# Designing a minibinder for Cmr5

The target is the CRISPR type III-B/RAMP module-associated protein Cmr5 from Candidatus Hydrothermota bacterium.

Target sequence: MRRSERVSWNLGLKNYRRVKMAKIESLEQVRAKHAWEFIESIDKNFDKIASLTRRLPAMLLTSGLGQTVAFCLSKDEGKTVIDNIAKHLSEVTGIEGITCGNDLLEKIKGSNHETYIIFSRETLKYVTWLKRLIEAQTEE

Starting binder: DYKELFFEILDKYADYVVERIDKLWEEVEKQGITPEGVEKFDEIALKLMDEYGEEAVQFFKEVKKNQ

The predicted pose of the binder on its target:
């Protein structure tokens, strides 16, 4: 290994730790912020939205993203939740053309498997924050 | 205002977790950096970051409950 490559490898390890920590912390705070703001904005159907949201993490794990999105779109309170999820996904991934749950469903249908995995993982992380904050505000 | 309280709590927990992760990295450096040591560090660091979300919300719930 050349001296310049060895120095680059050491700088890569230092940057790896810093970049990894900043990315993890930044994404968690963005998820928490978006989730709080969504819950704060709910002016009707809170109990139905809360009930659905508590189920979403498990539904994603058992039925997958596509079926979960389609299920949410079939219900008025589900449309409210999935529209917010779509907005969050667009903002954090930078992927265009997603402004609502119907856009998300169409994007999922046309996506390659890498994009599908990115959306599935981010959706799971985000709805986990939604569930946490819903539970914190409804006092168990 | 509960929003401000929550994000103050979240920020303090994030700072605390970063301190713990920095100490874990110092141990990796002392033992000599290896691929196995980095992998174990990553596993523990990710677990700590996930736990801070749960702990921040639990503490927020306790503060809210006591008001």

Every structure and effect described here is computed, not measured.

## Round 1

Q: The binder's M49 rests against target M21, I24 and E25. Is M49Y predicted to be better, worse or a tie?

A: A tie, so the starting design remains the current lead. Tyrosine covers the same residues, suggesting that a ring fits but adds little.

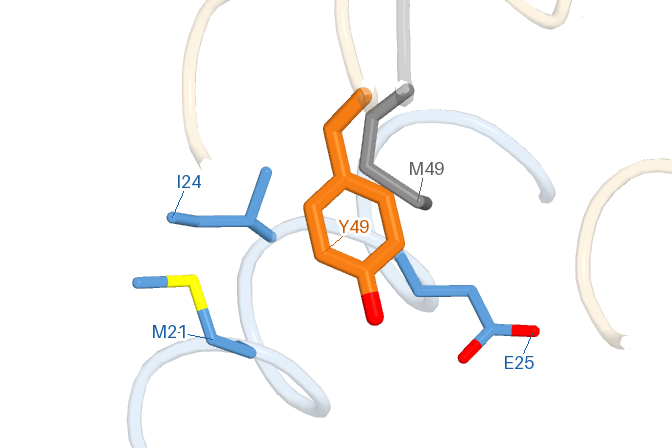
M49Y beside target M21, I24 and E25, with the old side chain gray, the new one orange and target residues blue. Dashes in these pictures mark polar contacts in a single prediction; the description keeps to bonds found in a majority of the models.

## Round 2

Q: Binder L10 touches target W129, D42 pairs with target K20, and K64 hydrogen-bonds to the backbone of target A136. Any predicted binding penalty from L10Y/D42V/K64Q?

A: Yes, and the variant is dropped. The binder cannot be placed reliably. Crowding at W129 or lost polar contacts could be responsible.

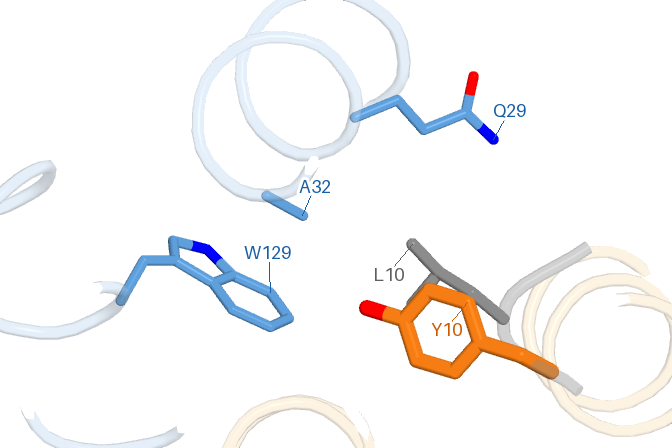
L10Y overlaid on the earlier pose, near target Q29, A32 and W129.

## Round 3

Q: Binder A14 touches target E25, M49 lies against target M21, I24 and E25, and E54 pairs with target R132. Does A14L/M49F/E54D make the modelled binder less sticky?

A: No, stickier, and it becomes the current lead. L14 also reaches target Q29, F49 rests on I24, and D54 keeps the salt bridge. Binder D11 and D50 gain hydrogen bonds to Q29 and R132, respectively. A closer fit may explain the gain, though no single replacement can be credited.

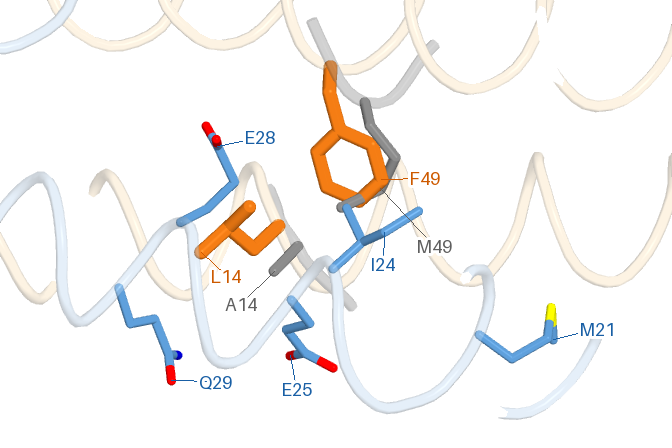
M49F and A14L among target M21, I24, E25, E28 and Q29.

## Round 4

Q: Binder K47 has no lasting target contact. How should K47E rank: better, worse or level?

A: Level in the prediction, so it is not kept. Glutamate makes no lasting contact either, probably leaving the charge reversal unfelt.

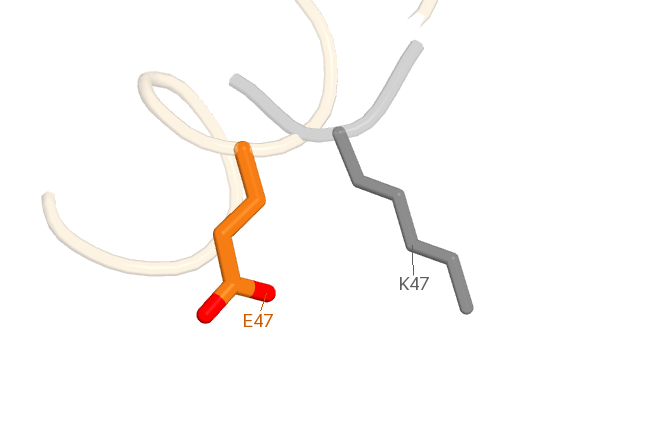
K47E, with no target residue near enough to draw.

## Round 5

Q: Binder V18 grazes target E25, F41 has no stable contact in the current lead, and K61 touches target A136. Does V18L/F41Y/K61V carry a predicted cost?

A: None; it is a bonus, and all three carry forward. L18 settles against target M21 and E25, Y41 also meets M21, and V61 stays on A136. Binder D42 gains a salt bridge to target R17. Fuller burial of the greasy M21 is a plausible shared cause.

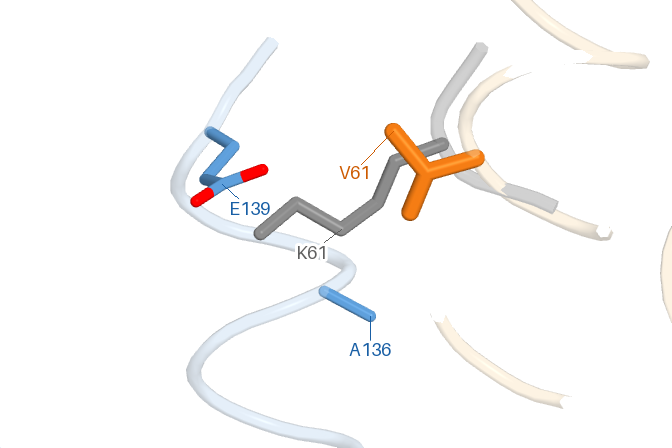
K61V near target A136 and E139.

## Round 6

Q: Binder F6 nestles against target W36, W129 and L133, L14 against E25 and Q29, and F60 against W36. Would F6N/L14D/F60L loosen the predicted grip?

A: Yes, greatly, and it is discarded. No dependable pose emerges. Removing two rings from a hydrophobic patch and putting an acid near E25 could both contribute.

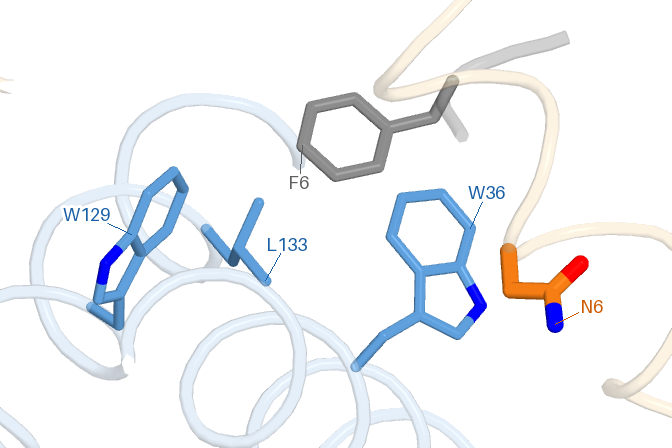
F6N overlaid on the earlier pose, near target W36, W129 and L133.

## Round 7

Q: Binder K3 touches target W36 and pairs with E37 and E40. Binder F7 covers target A32, K33 and W36, while L14 meets E25 and Q29. Is K3Y/F7L/L14N computed to be better, worse or tied?

A: Far worse; the current lead stands. Y3 keeps W36 but loses both salt bridges, and L7 retains only K33. N14 hydrogen-bonds to E25, which apparently cannot offset the lost charge pairing and packing.

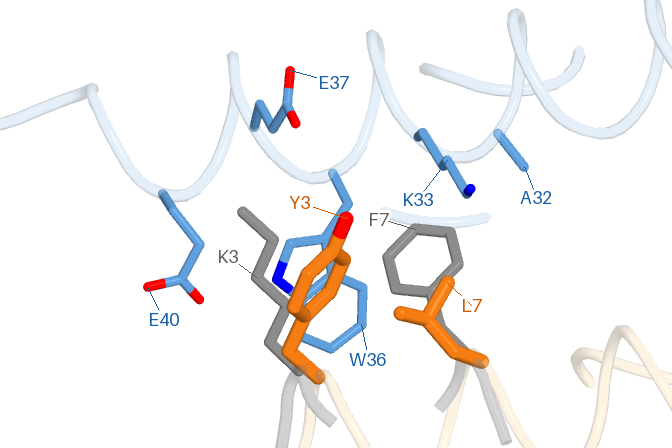
K3Y and F7L beside target A32, K33, W36, E37 and E40.

## Round 8

Q: Binder K3 forms salt bridges with target E37 and E40, D42 with R17 and K20, and D50 with K125. Is a penalty predicted for K3F/D42N/D50N?

A: Yes, a large one, so it is set aside. The binder's position becomes uncertain, perhaps because three complementary charges vanish together.

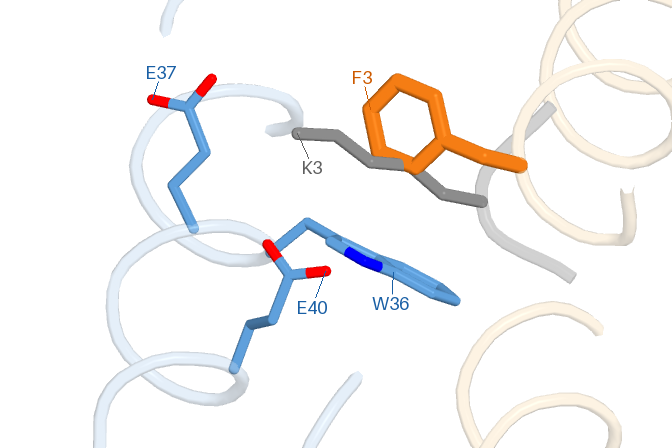
K3F overlaid on the earlier pose, near target W36, E37 and E40.

## Round 9

Q: Binder A45 sits against target M21. With A45Y, is the binder expected to become less sticky?

A: Yes, much less, and alanine stays. Y45 touches target M21 and I24 and hydrogen-bonds to the M21 backbone. However, binder Y41 loses M21 and D42 loses target R17. The bulky ring seems to disrupt its neighbors' contacts.

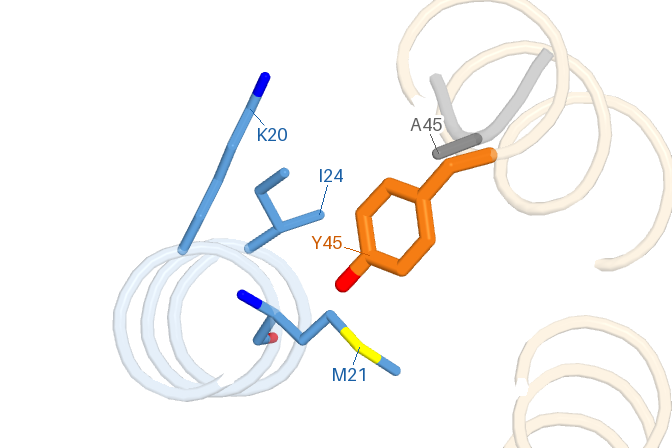
A45Y beside target K20, M21 and I24.

## Round 10

Q: Binder E29 skims target N10 and K14, Y52 rests on target E28, and V57 brushes target W129, R132, L133 and A136. What is the prediction for E29K/Y52W/V57E: better, worse or a tie?

A: Far worse, and nothing is kept. The pose is unreliable. A charge at 57 may suit its largely nonpolar surroundings poorly, but the other replacements could matter too.

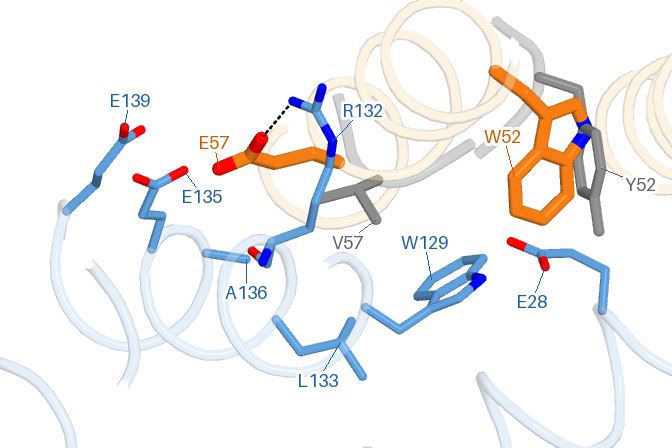
V57E and Y52W near target E28, W129, R132, L133, E135, A136 and E139.

## Round 11

Q: Binder F6 contacts target W36, W129 and L133, D42 pairs with R17 and K20, and F49 lies on I24 and E25. Any modelled penalty from F6Y/D42F/F49D?

A: Yes, a heavy one; the current lead holds. No convincing complex forms. D49 would put an acid beside target E25, and F42 cannot form salt bridges, so several causes are possible.

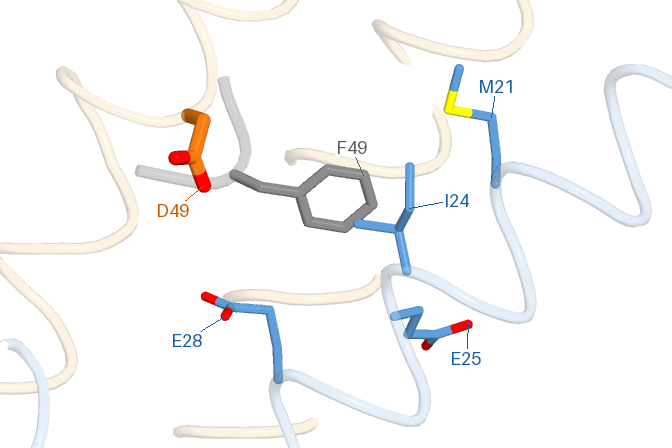
F49D overlaid on the earlier pose, near target M21, I24, E25 and E28.

## Round 12

Q: Binder G53 only just reaches target W129 and R132. Does G53N weaken predicted binding?

A: No, it strengthens it, giving a new current lead. N53 presses against both residues and hydrogen-bonds to target E28. Binder D50 trades its backbone hydrogen bond with R132 for a salt bridge. Asparagine probably fills a gap while offering E28 a polar partner.

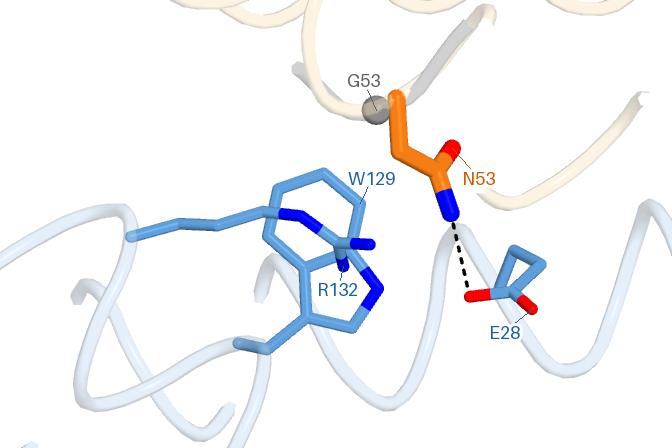
G53N among target E28, W129 and R132.

## Round 13

Q: Binder L14 touches target E25 and Q29, N53 bonds to target E28, and K64 bonds to the backbone of target A136. Does L14N/N53E/K64Q come out better, worse or even?

A: Far worse in the model, and it is dropped. No trustworthy pose remains. E53 may repel E28, and N14 gives up a hydrophobic side chain, but their effects cannot be separated.

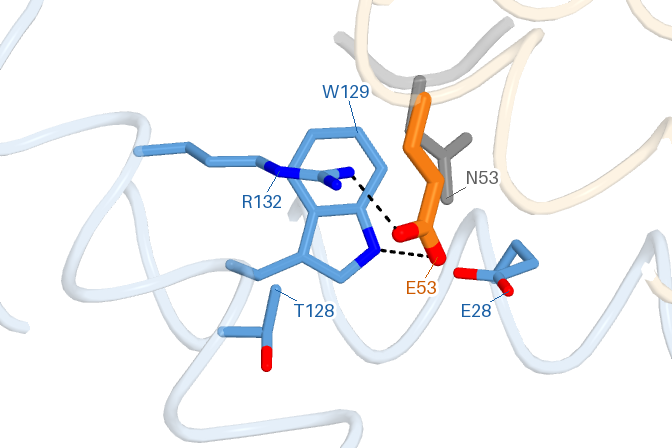
N53E near target E28, T128, W129 and R132.

## Round 14

Q: Binder V17 makes no consistent target contact. Is there an expected binding cost to V17A?

A: None; it brings a gain and joins the current lead. A17 makes no consistent contact either, so the contacts do not explain this result.

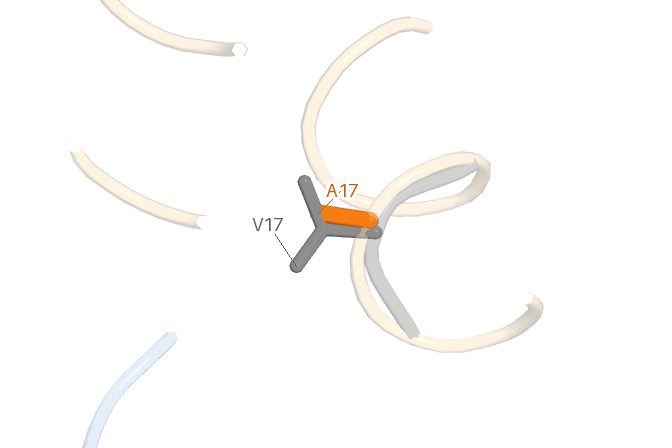
V17A, with no target residue within drawing range.

## Round 15

Q: Binder E8 and F59 lack stable target contacts, while D11 hydrogen-bonds to target Q29 near the like-charged E25. Does E8S/D11S/F59K reduce predicted stickiness?

A: No, it is about equally sticky and is not adopted. S11 only grazes Q29, S8 and K59 stay uninvolved, and binder Y41 loses target R17. Relieving repulsion may balance the lost contacts.

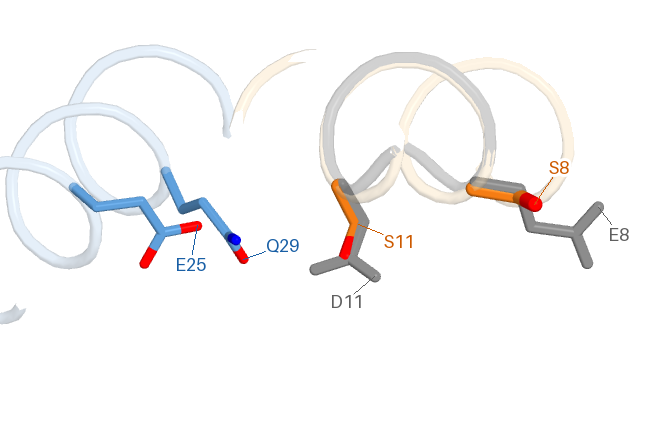
D11S and E8S, with target E25 and Q29.

## Round 16

Q: Binder D42 pairs with target R17 and K20. Alone, is D42F predicted to be better, worse or tied?

A: Worse, so aspartate stays. F42 lies against target R17, K20 and M21, but that packing apparently cannot replace the salt bridges. This fits the setbacks in every earlier round that removed D42.

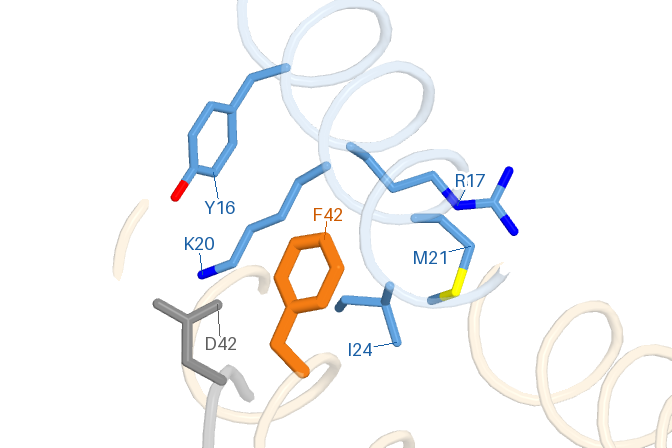
D42F near target Y16, R17, K20, M21 and I24.

## Round 17

Q: Binder Y16 has no persistent target contact. Any computed penalty from Y16L?

A: None, and no bonus either, so it is left out. L16 also stays off the target. Binder E26 gains a salt bridge to target K14 while binder W25 and I33 lose target L13, shifts that may cancel.

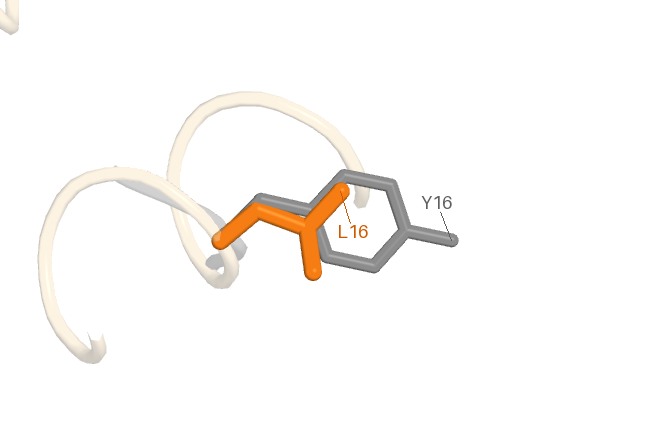
Y16L, with no target residue close enough to show.

## Round 18

Q: Binder D1 and K12 make no regular target contact, and D11 bonds to target Q29 near E25. Is the D1S/D11S/K12E variant predicted to be less sticky?

A: No, about the same, and the current lead is unchanged. S11 barely reaches Q29, binder L14 loses it, and S1 and E12 remain uninvolved. Again, the D11 hydrogen bond looks dispensable.

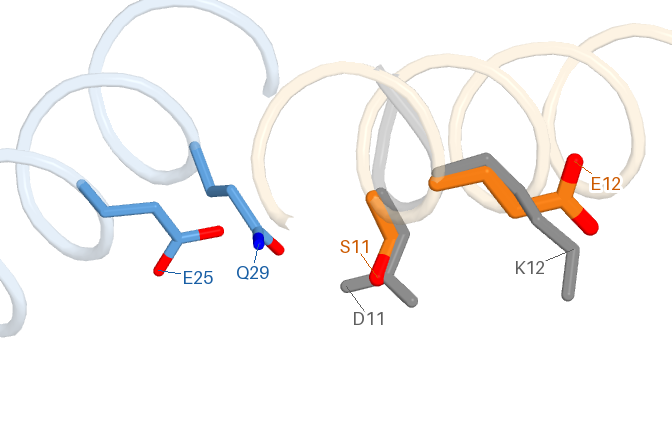
D11S and K12E, with target E25 and Q29.

## The best design

The design from round 14 is best overall. It carries A14L/V17A/V18L/F41Y/M49F/G53N/E54D/K61V, has a confidently modelled interface, and is predicted to bind far better than the start.

Final binder: DYKELFFEILDKYLDYALERIDKLWEEVEKQGITPEGVEKYDEIALKLFDEYNDEAVQFFVEVKKNQ

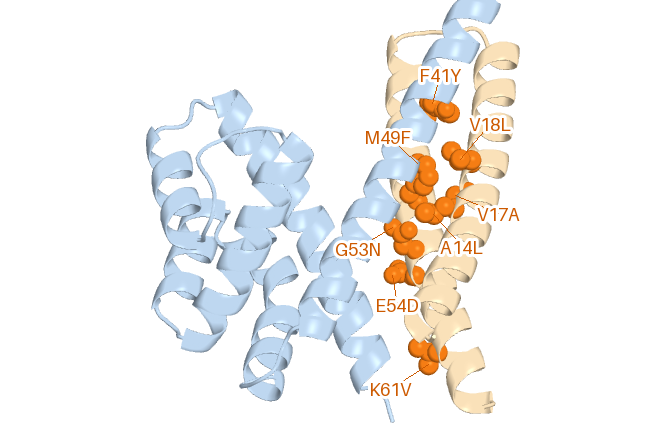
The final complex, with the target pale blue, the binder pale orange and side chains changed from the start as orange spheres.

## What Cmr5 wants from a binder

The predictions favor hydrophobic cover for two patches. Binder F6, F7, L10 and F60 cover the area around target W36, W129 and L133. Binder L14, L18, Y41 and F49 cover target M21, I24, E25 and Q29. Most of this evidence comes from combined replacements, so individual contributions are uncertain.

Around these patches, the predictions favor complementary charges: lysine at binder position 3 facing target E37, and acids at 42, 50 and 54 facing target R17, K20, K125 and R132. Single replacements give the clearest support, favoring aspartate over phenylalanine at binder 42, asparagine over glycine at 53, and alanine at both 45 and, for unexplained reasons, 17.

The predictions argue against a bulky ring at 45 and against removing the acid at 42. More tentatively, they disfavor polar residues at 6 and 14, loss of lysine at 3, and acids at 49, 53 or 57.